# Swaps in a nanobody against a YCII-related domain-containing protein

The target is a YCII-related domain-containing protein from Actinomycetota.

Target sequence: MPQFAVLIYDKEIPFEEFPPEILAGHEAVEGKVDGAGAKIVTAYATQPSATARTVRGDKVSEGPFQSGKSQLTGVFVIEARDIDHAAEVAGFVPIMDGAVEVRPLLGEE

Starting nanobody, numbered sequentially rather than by an antibody scheme: EVQLVESGGGLVQPGGSLTLSCAASGSVSSNSPMAWYRQAPGKKRELVAGILLGDIRKYMDSVKGRFTISRDNAKNSVYLQMNSLRAEDTAVYYCTAFVFDRRTEEVTQYWGQGTLVTVSS

Folding the sequences together gives this model.
Amino acid sequence: MPQFAVLIYDKEIPFEEFPPEILAGHEAVEGKVDGAGAKIVTAYATQPSATARTVRGDKVSEGPFQSGKSQLTGVFVIEARDIDHAAEVAGFVPIMDGAVEVRPLLGEE
Amino acid sequence: EVQLVESGGGLVQPGGSLTLSCAASGSVSSNSPMAWYRQAPGKKRELVAGILLGDIRKYMDSVKGRFTISRDNAKNSVYLQMNSLRAEDTAVYYCTAFVFDRRTEEVTQYWGQGTLVTVSS
Repeated sequence: MPQFAVLIYDKEIPFEEFPPEILAGHEAVEGKVDGAGAKIVTAYATQPSATARTVRGDKVSEGPFQSGKSQLTGVFVIEARDIDHAAEVAGFVPIMDGAVEVRPLLGEE
Repeated sequence: EVQLVESGGGLVQPGGSLTLSCAASGSVSSNSPMAWYRQAPGKKRELVAGILLGDIRKYMDSVKGRFTISRDNAKNSVYLQMNSLRAEDTAVYYCTAFVFDRRTEEVTQYWGQGTLVTVSS
């Protein structure tokens, strides 16, 4: 099956403020992805966006590339039949105030 | 059925260390989120540290750099290493796990009975 990047953009709050339903949603996501006939290949969460460095040519600046209330917080790679199936599966990702973006990975022909 | 059993609490002086353990029995997957909450007398229960999908580890701000959560999947156990303990860390510490049921597509949150940590001069 082709592979897709699943890019998670969400608001950033202190971990102690995470709602229990968000933690429960993280448990449910793997099982729901599997039950829908897709597969999580890998998953990573990033440190807060304030820890980022932005590199443009030979210049390095502190912080994320773009400002905003929603910041990149995580990345999955999934296997799914097509982009429509991948988008359905991305809807299982728990989000507080943000969005999940799905893009095909290069090399899947 | 899932059961969670905490251990390792006790009395310790400020600046001291403790390791809390949480042994899970039953069907807890290696990717199931598990977390530590604590509740001090007269206060609401608060999320302290968690280990999430992909072995992602997160901490409340006041314990960052002092507490470390870890998981041993072979023993079905989660640990909380607590260093540089302070009086404000005094609380009952609870282990919790979230378990997905594929038949019902529901998540159940299970709790341990708690283990008391007292930080006192």

All structures and binding effects here are computed predictions, so experiments might show something different.

## Design 1: F100Y

Problem: In short, what is the expected effect of the binder swap F100Y?

Solution: Essentially none is expected. Either ring at this CDR3 position lies against target E27, A28, G31 and K32, while its backbone hydrogen-bonds to E27. The added hydroxyl finds no new partner, and the starting design is kept.

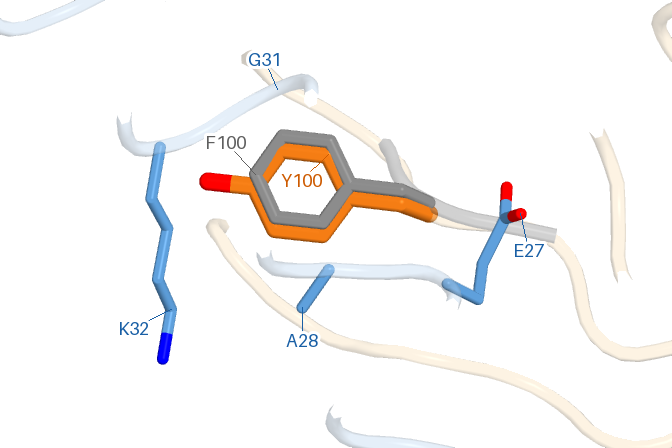
F100Y, with the old side chain gray, the new one orange, and target E27, A28, G31 and K32 blue. These views use one predicted model apiece and draw its polar contacts as dashes; the description keeps to bonds found in a majority of the models.

## Design 2: F98N and R102F

Problem: Does pairing F98N with R102F, both in CDR3, enhance predicted binding?

Solution: No, predicted binding falls sharply, and both swaps are dropped. Binder F98 had covered target L23, A24 and E27, and R102 had formed a salt bridge with target D34. The variant cannot be placed reliably. Losing the hydrophobic ring, the charge or both could be responsible.

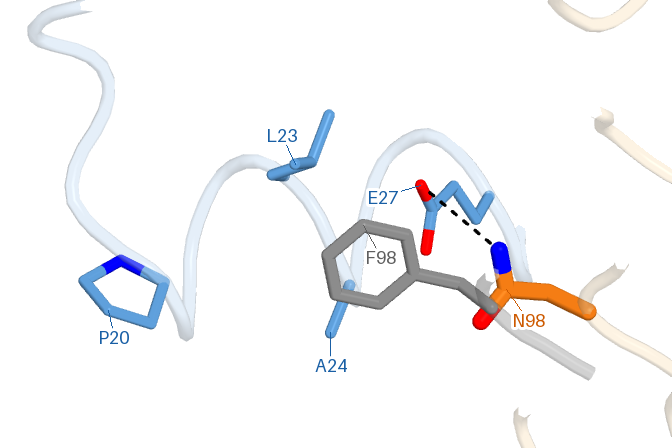
F98N beside target P20, L23, A24 and E27.

## Design 3: L53D and K58V

Problem: True or false: relative to the starting design, L53D with K58V in CDR2 would favor binding.

Solution: False; the pair is predicted to disfavor it strongly and is discarded. Binder L53 had grazed target V29, E30, A43 and F76, while K58 rested on target F15. No dependable pose emerges. An aspartate near target E30 may be repelled, but the swaps' effects cannot be separated.

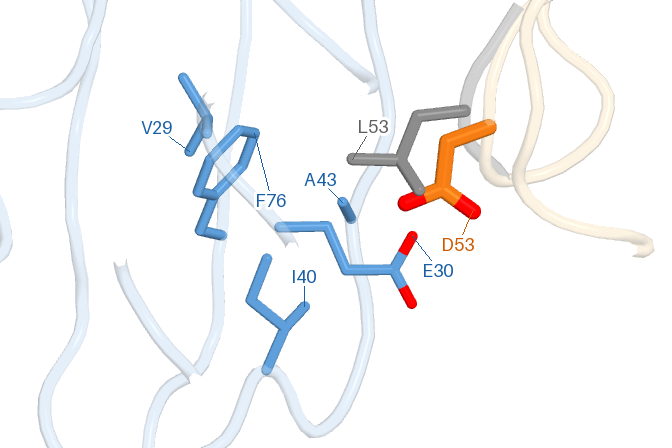
L53D with target V29, E30, I40, A43 and F76.

## Design 4: F100M

Problem: Would the F100M variant lose grip on the target?

Solution: No, its predicted grip stays about the same, and the swap is not adopted. Methionine keeps the backbone hydrogen bond to target E27 and the packing against E27 and A28, but gives up G31 and K32. Those last contacts seem to add little.

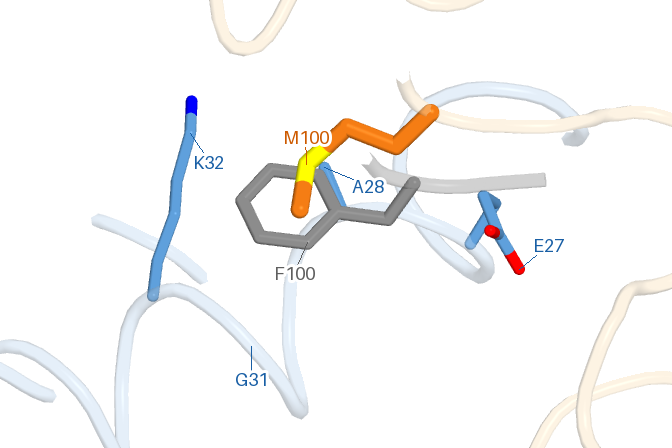
F100M with target E27, A28, G31 and K32.

## Design 5: I56L

Problem: Characterise the binding outcome of I56L in CDR2.

Solution: Predicted binding is essentially unchanged, so I56 stays. Both isomers lean on target A45, which apparently accepts either branching pattern in a hydrophobic partner.

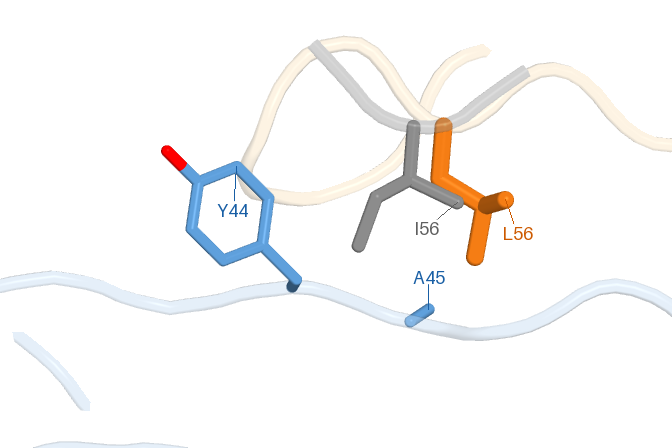
I56L beside target Y44 and A45.

## Design 6: G50T and R102Y

Problem: Is binding preserved with G50T in CDR2 and R102Y in CDR3?

Solution: No, it is predicted to be greatly reduced, and neither swap is kept. Binder G50 had just brushed target F15, while R102 paired with target D34 and hydrogen-bonded to the G31 backbone. The new binding geometry is uncertain. Threonine may crowd its surroundings, and tyrosine cannot replace a salt bridge, but neither cause is isolated.

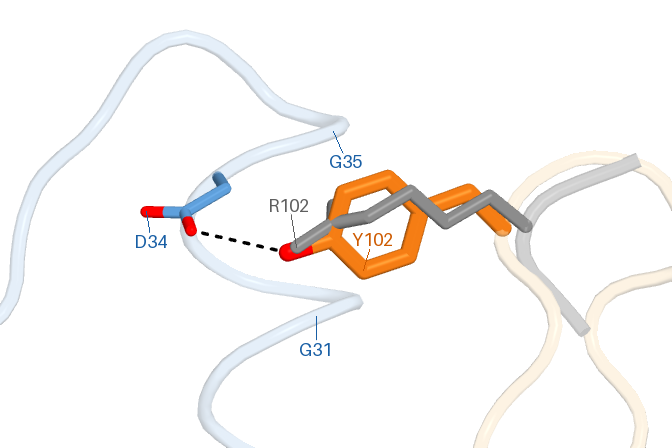
R102Y near target G31, D34 and G35.

## Design 7: G54R

Problem: Briefly, what should G54R in CDR2 do to binding?

Solution: It is expected to enhance binding. Glycine has no lasting contact with the target, whereas arginine forms a salt bridge with target E30. A long, positive side chain reaching this acidic helix residue plausibly explains the gain. This becomes the best design so far.

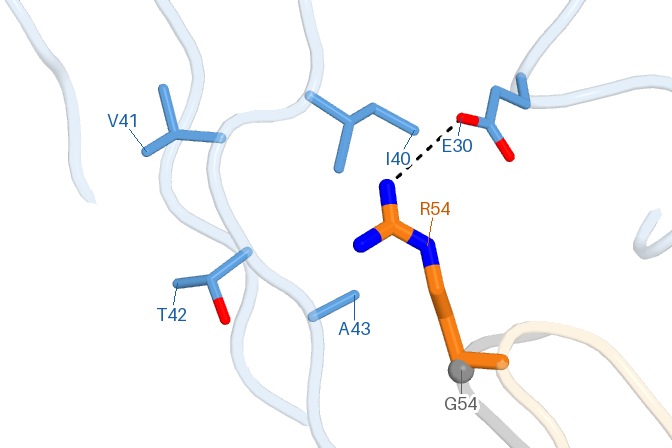
G54R with target E30 and I40 through A43.

## Design 8: F98L

Problem: Does adding F98L to the best design so far enhance binding?

Solution: No, it reduces predicted binding, so F98 stays. Leucine still meets target E27 but loses the ring's contacts with L23 and A24. Hydrophobic character alone seems insufficient without the reach to cover this stretch of helix.

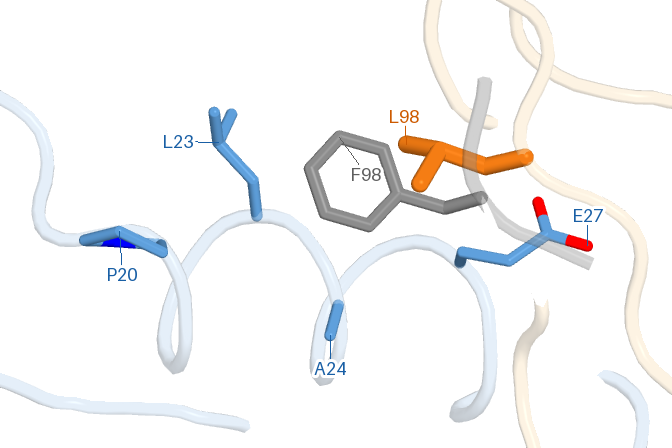
F98L beside target P20, L23, A24 and E27.

## Design 9: K58R

Problem: True or false: relative to the best design so far, K58R would favor binding.

Solution: False; modelled binding is about the same, and the swap is set aside. Both side chains rest on target F15. Binder L52 gains packing against target L23 and E27, and the binder's L53 backbone hydrogen-bonds to E27. Meanwhile binder I56 leaves target A45, and binder D61 loses both its backbone hydrogen bond and its like-charge encounter with target E16. These shifts may cancel.

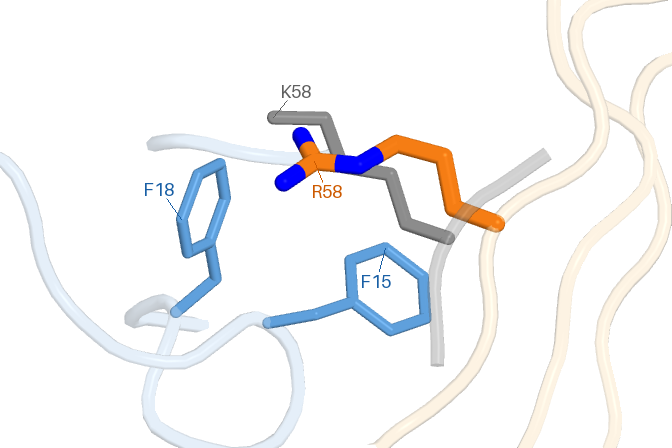
K58R beside target F15 and F18.

## Design 10: K58M and F100Y

Problem: If a variant with K58M and F100Y were made, would it lose grip?

Solution: No, its grip is predicted to tighten, and both swaps join G54R in the best design so far. Binder M58 reaches target F18 as well as F15, binder L53 settles against target H26, and Y100 keeps the old ring's contacts. An uncharged, flexible chain plausibly suits the aromatic patch. F100Y was neutral earlier, which hints at K58M, although this design does not isolate it.

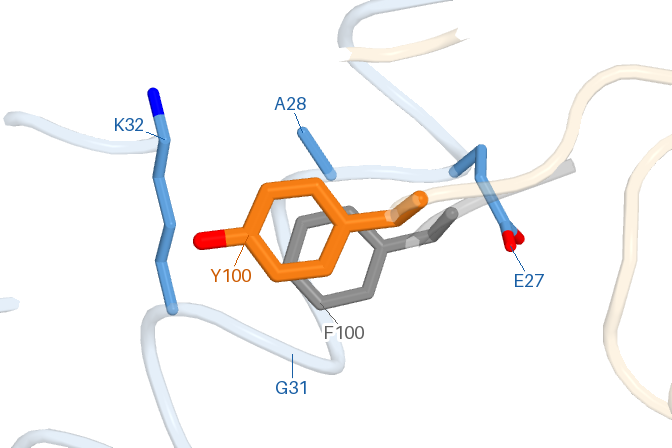
F100Y with target E27, A28, G31 and K32.

## Design 11: R54G and M58R

Problem: Characterise the binding outcome of R54G with M58R.

Solution: Predicted binding is impaired, and both swaps are rejected. Removing binder R54 sacrifices its salt bridge to target E30, hydrogen bonds to the I40 and V41 backbone, and packing against I40 and A43. R58 touches target F15 but not F18, and binder L52 and L53 leave target H26. Both swaps may contribute.

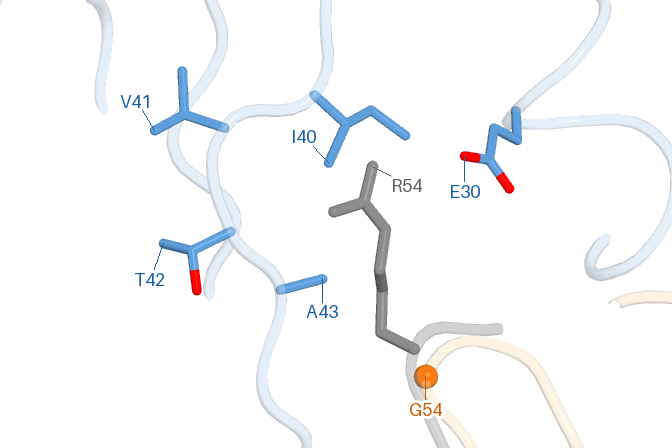
R54G with target E30 and I40 through A43.

## Design 12: N31D

Problem: Is binding preserved with N31D in CDR1?

Solution: Yes, it is essentially preserved in the prediction, though the swap is not carried forward. Binder N31 only skims target E27 and E30, and aspartate makes no stable contact. Binder P33 also loses touch with target H26. These contacts appear to matter little.

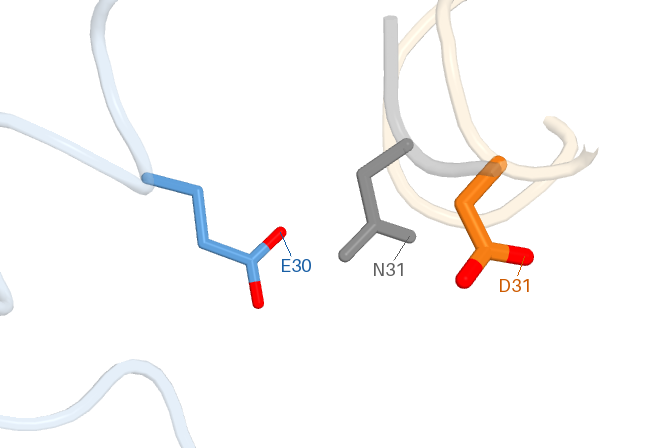
N31D shown with target E30.

## Design 13: N31Y and M58V

Problem: What effect is expected from N31Y with M58V?

Solution: The pair is expected to diminish binding greatly and is dropped. Binder N31 had lain lightly against target E27 and E30, while M58 covered target F15 and F18. Valine may be too short or tyrosine too bulky, but without a trustworthy pose the contacts cannot settle this.

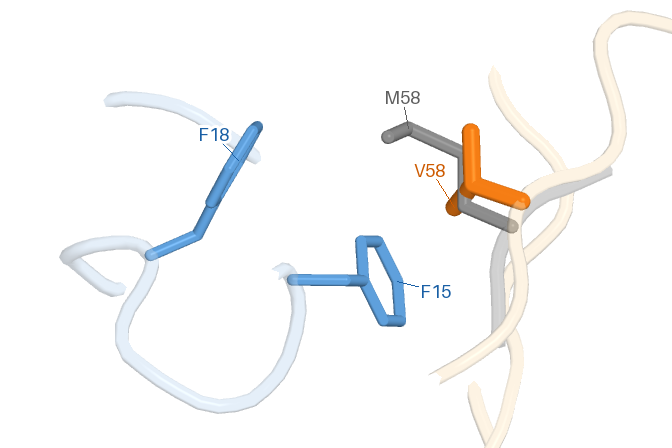
M58V beside target F15 and F18.

## Design 14: N31S and Y100F

Problem: Does combining N31S with Y100F enhance binding?

Solution: No, computed binding is practically unaltered, so N31 and Y100 remain. Binder S31 only brushes target E27, and F100 reproduces the tyrosine's contacts. Again, the hydroxyl at position 100 looks dispensable.

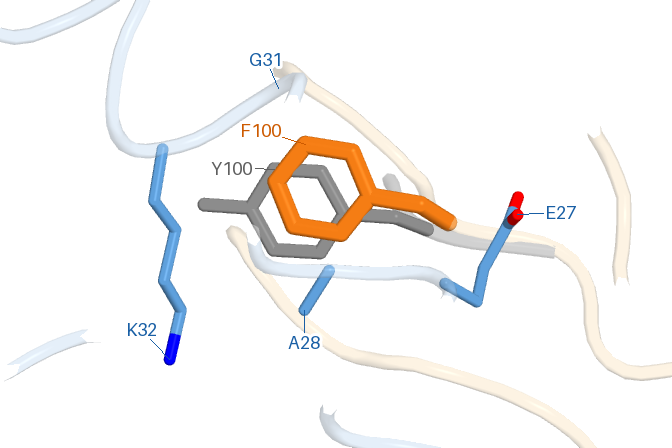
Y100F with target E27, A28, G31 and K32.

## Design 15: P33T

Problem: True or false: relative to the best design so far, P33T in CDR1 would favor binding.

Solution: True, and the predicted gain is large, so P33T is carried forward. Proline simply sits against target H26 and E27. Threonine keeps the E27 packing and adds hydrogen bonds involving that residue's side chain and backbone, while binder L52 gains contact with target L23. Unlike proline, threonine offers a backbone NH and a hydroxyl, donors that probably suit this glutamate.

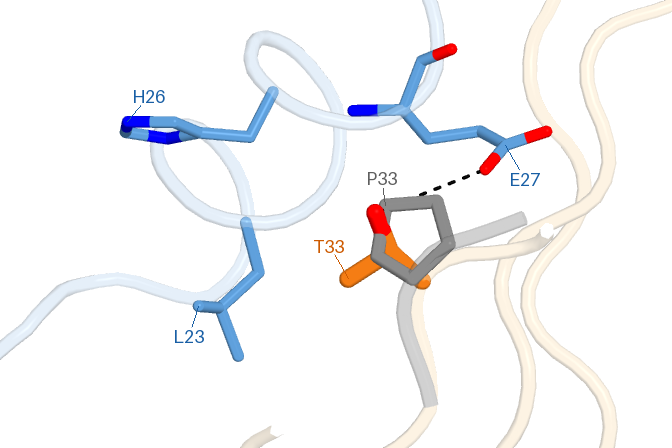
P33T beside target L23, H26 and E27.

## Design 16: R54G

Problem: With T33 in place, would R54G cost the binder some grip?

Solution: Yes, its grip is predicted to loosen, so R54 stays. Glycine loses the salt bridge to target E30, the hydrogen bonds to the I40 and V41 backbone, and the I40 packing. Binder I56 also parts from target Y44. This single swap supports a contribution from the arginine itself.

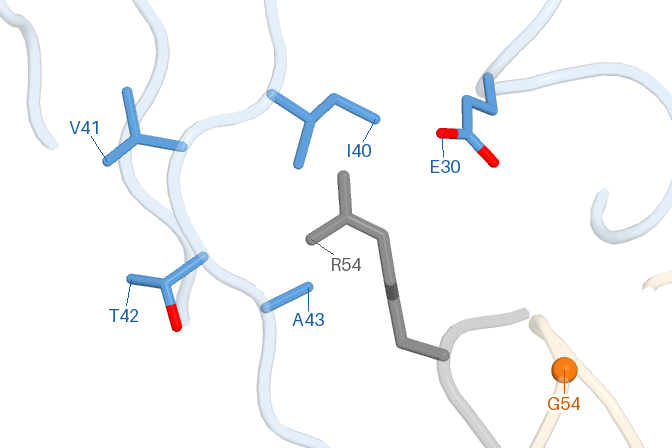
R54G with target E30 and I40 through A43.

## Design 17: R54H and M58F

Problem: Characterise the binding outcome of R54H with M58F.

Solution: Modelled binding is impaired, and neither swap is kept. H54 lies against target T42 and A43, without arginine's bonds to E30, I40 and V41. F58 retains target F15 and F18 and adds A45. Binder I56 gains target A43, but binder L52 and L53 lose target L23 and F76, respectively. The new packing may not repay the lost polar bonds, though either swap could be at fault.

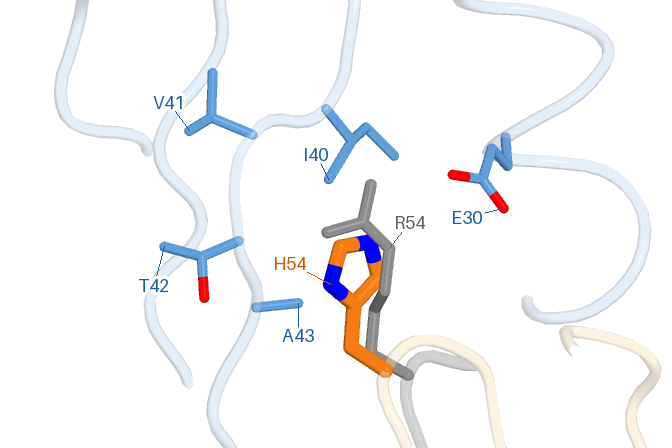
R54H with target E30 and I40 through A43.

## The final design and what the target wants

The best design overall is design 15, which carries P33T, G54R, K58M and F100Y. It has a confidently modelled interface and is predicted to bind far better than the start.

Final sequence: EVQLVESGGGLVQPGGSLTLSCAASGSVSSNSTMAWYRQAPGKKRELVAGILLRDIRMYMDSVKGRFTISRDNAKNSVYLQMNSLRAEDTAVYYCTAFVYDRRTEEVTQYWGQGTLVTVSS

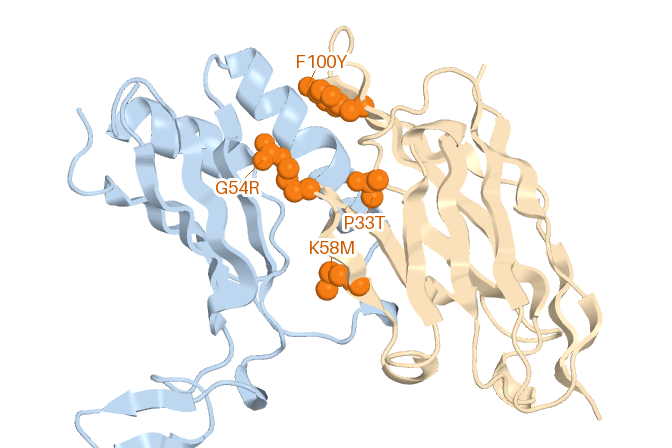
The final complex, with the target pale blue, the binder pale orange and side chains that differ from the start as orange spheres.

The predictions favor polar partners for the target's acidic helix. Threonine at binder position 33 hydrogen-bonds to target E27, and arginine at 54 links target E30 to the strand backbone at I40 and V41. Binder R102 pairs with target D34 and seems worth keeping, although it was only replaced alongside other swaps.

They also favor hydrophobic side chains with enough reach: phenylalanine at 98 over target L23 and A24, and probably methionine at 58 against target F15 and F18. Binder position 100 accepts phenylalanine, tyrosine or methionine, 56 accepts isoleucine or leucine, and 31 tolerates small polar residues.

The predictions argue against proline at 33, glycine at 54 and a smaller side chain at 98. Valine at 58, aromatic residues at 31 or 102, threonine at 50, aspartate at 53 and histidine at 54 also warrant caution, though each fared poorly only as part of a pair.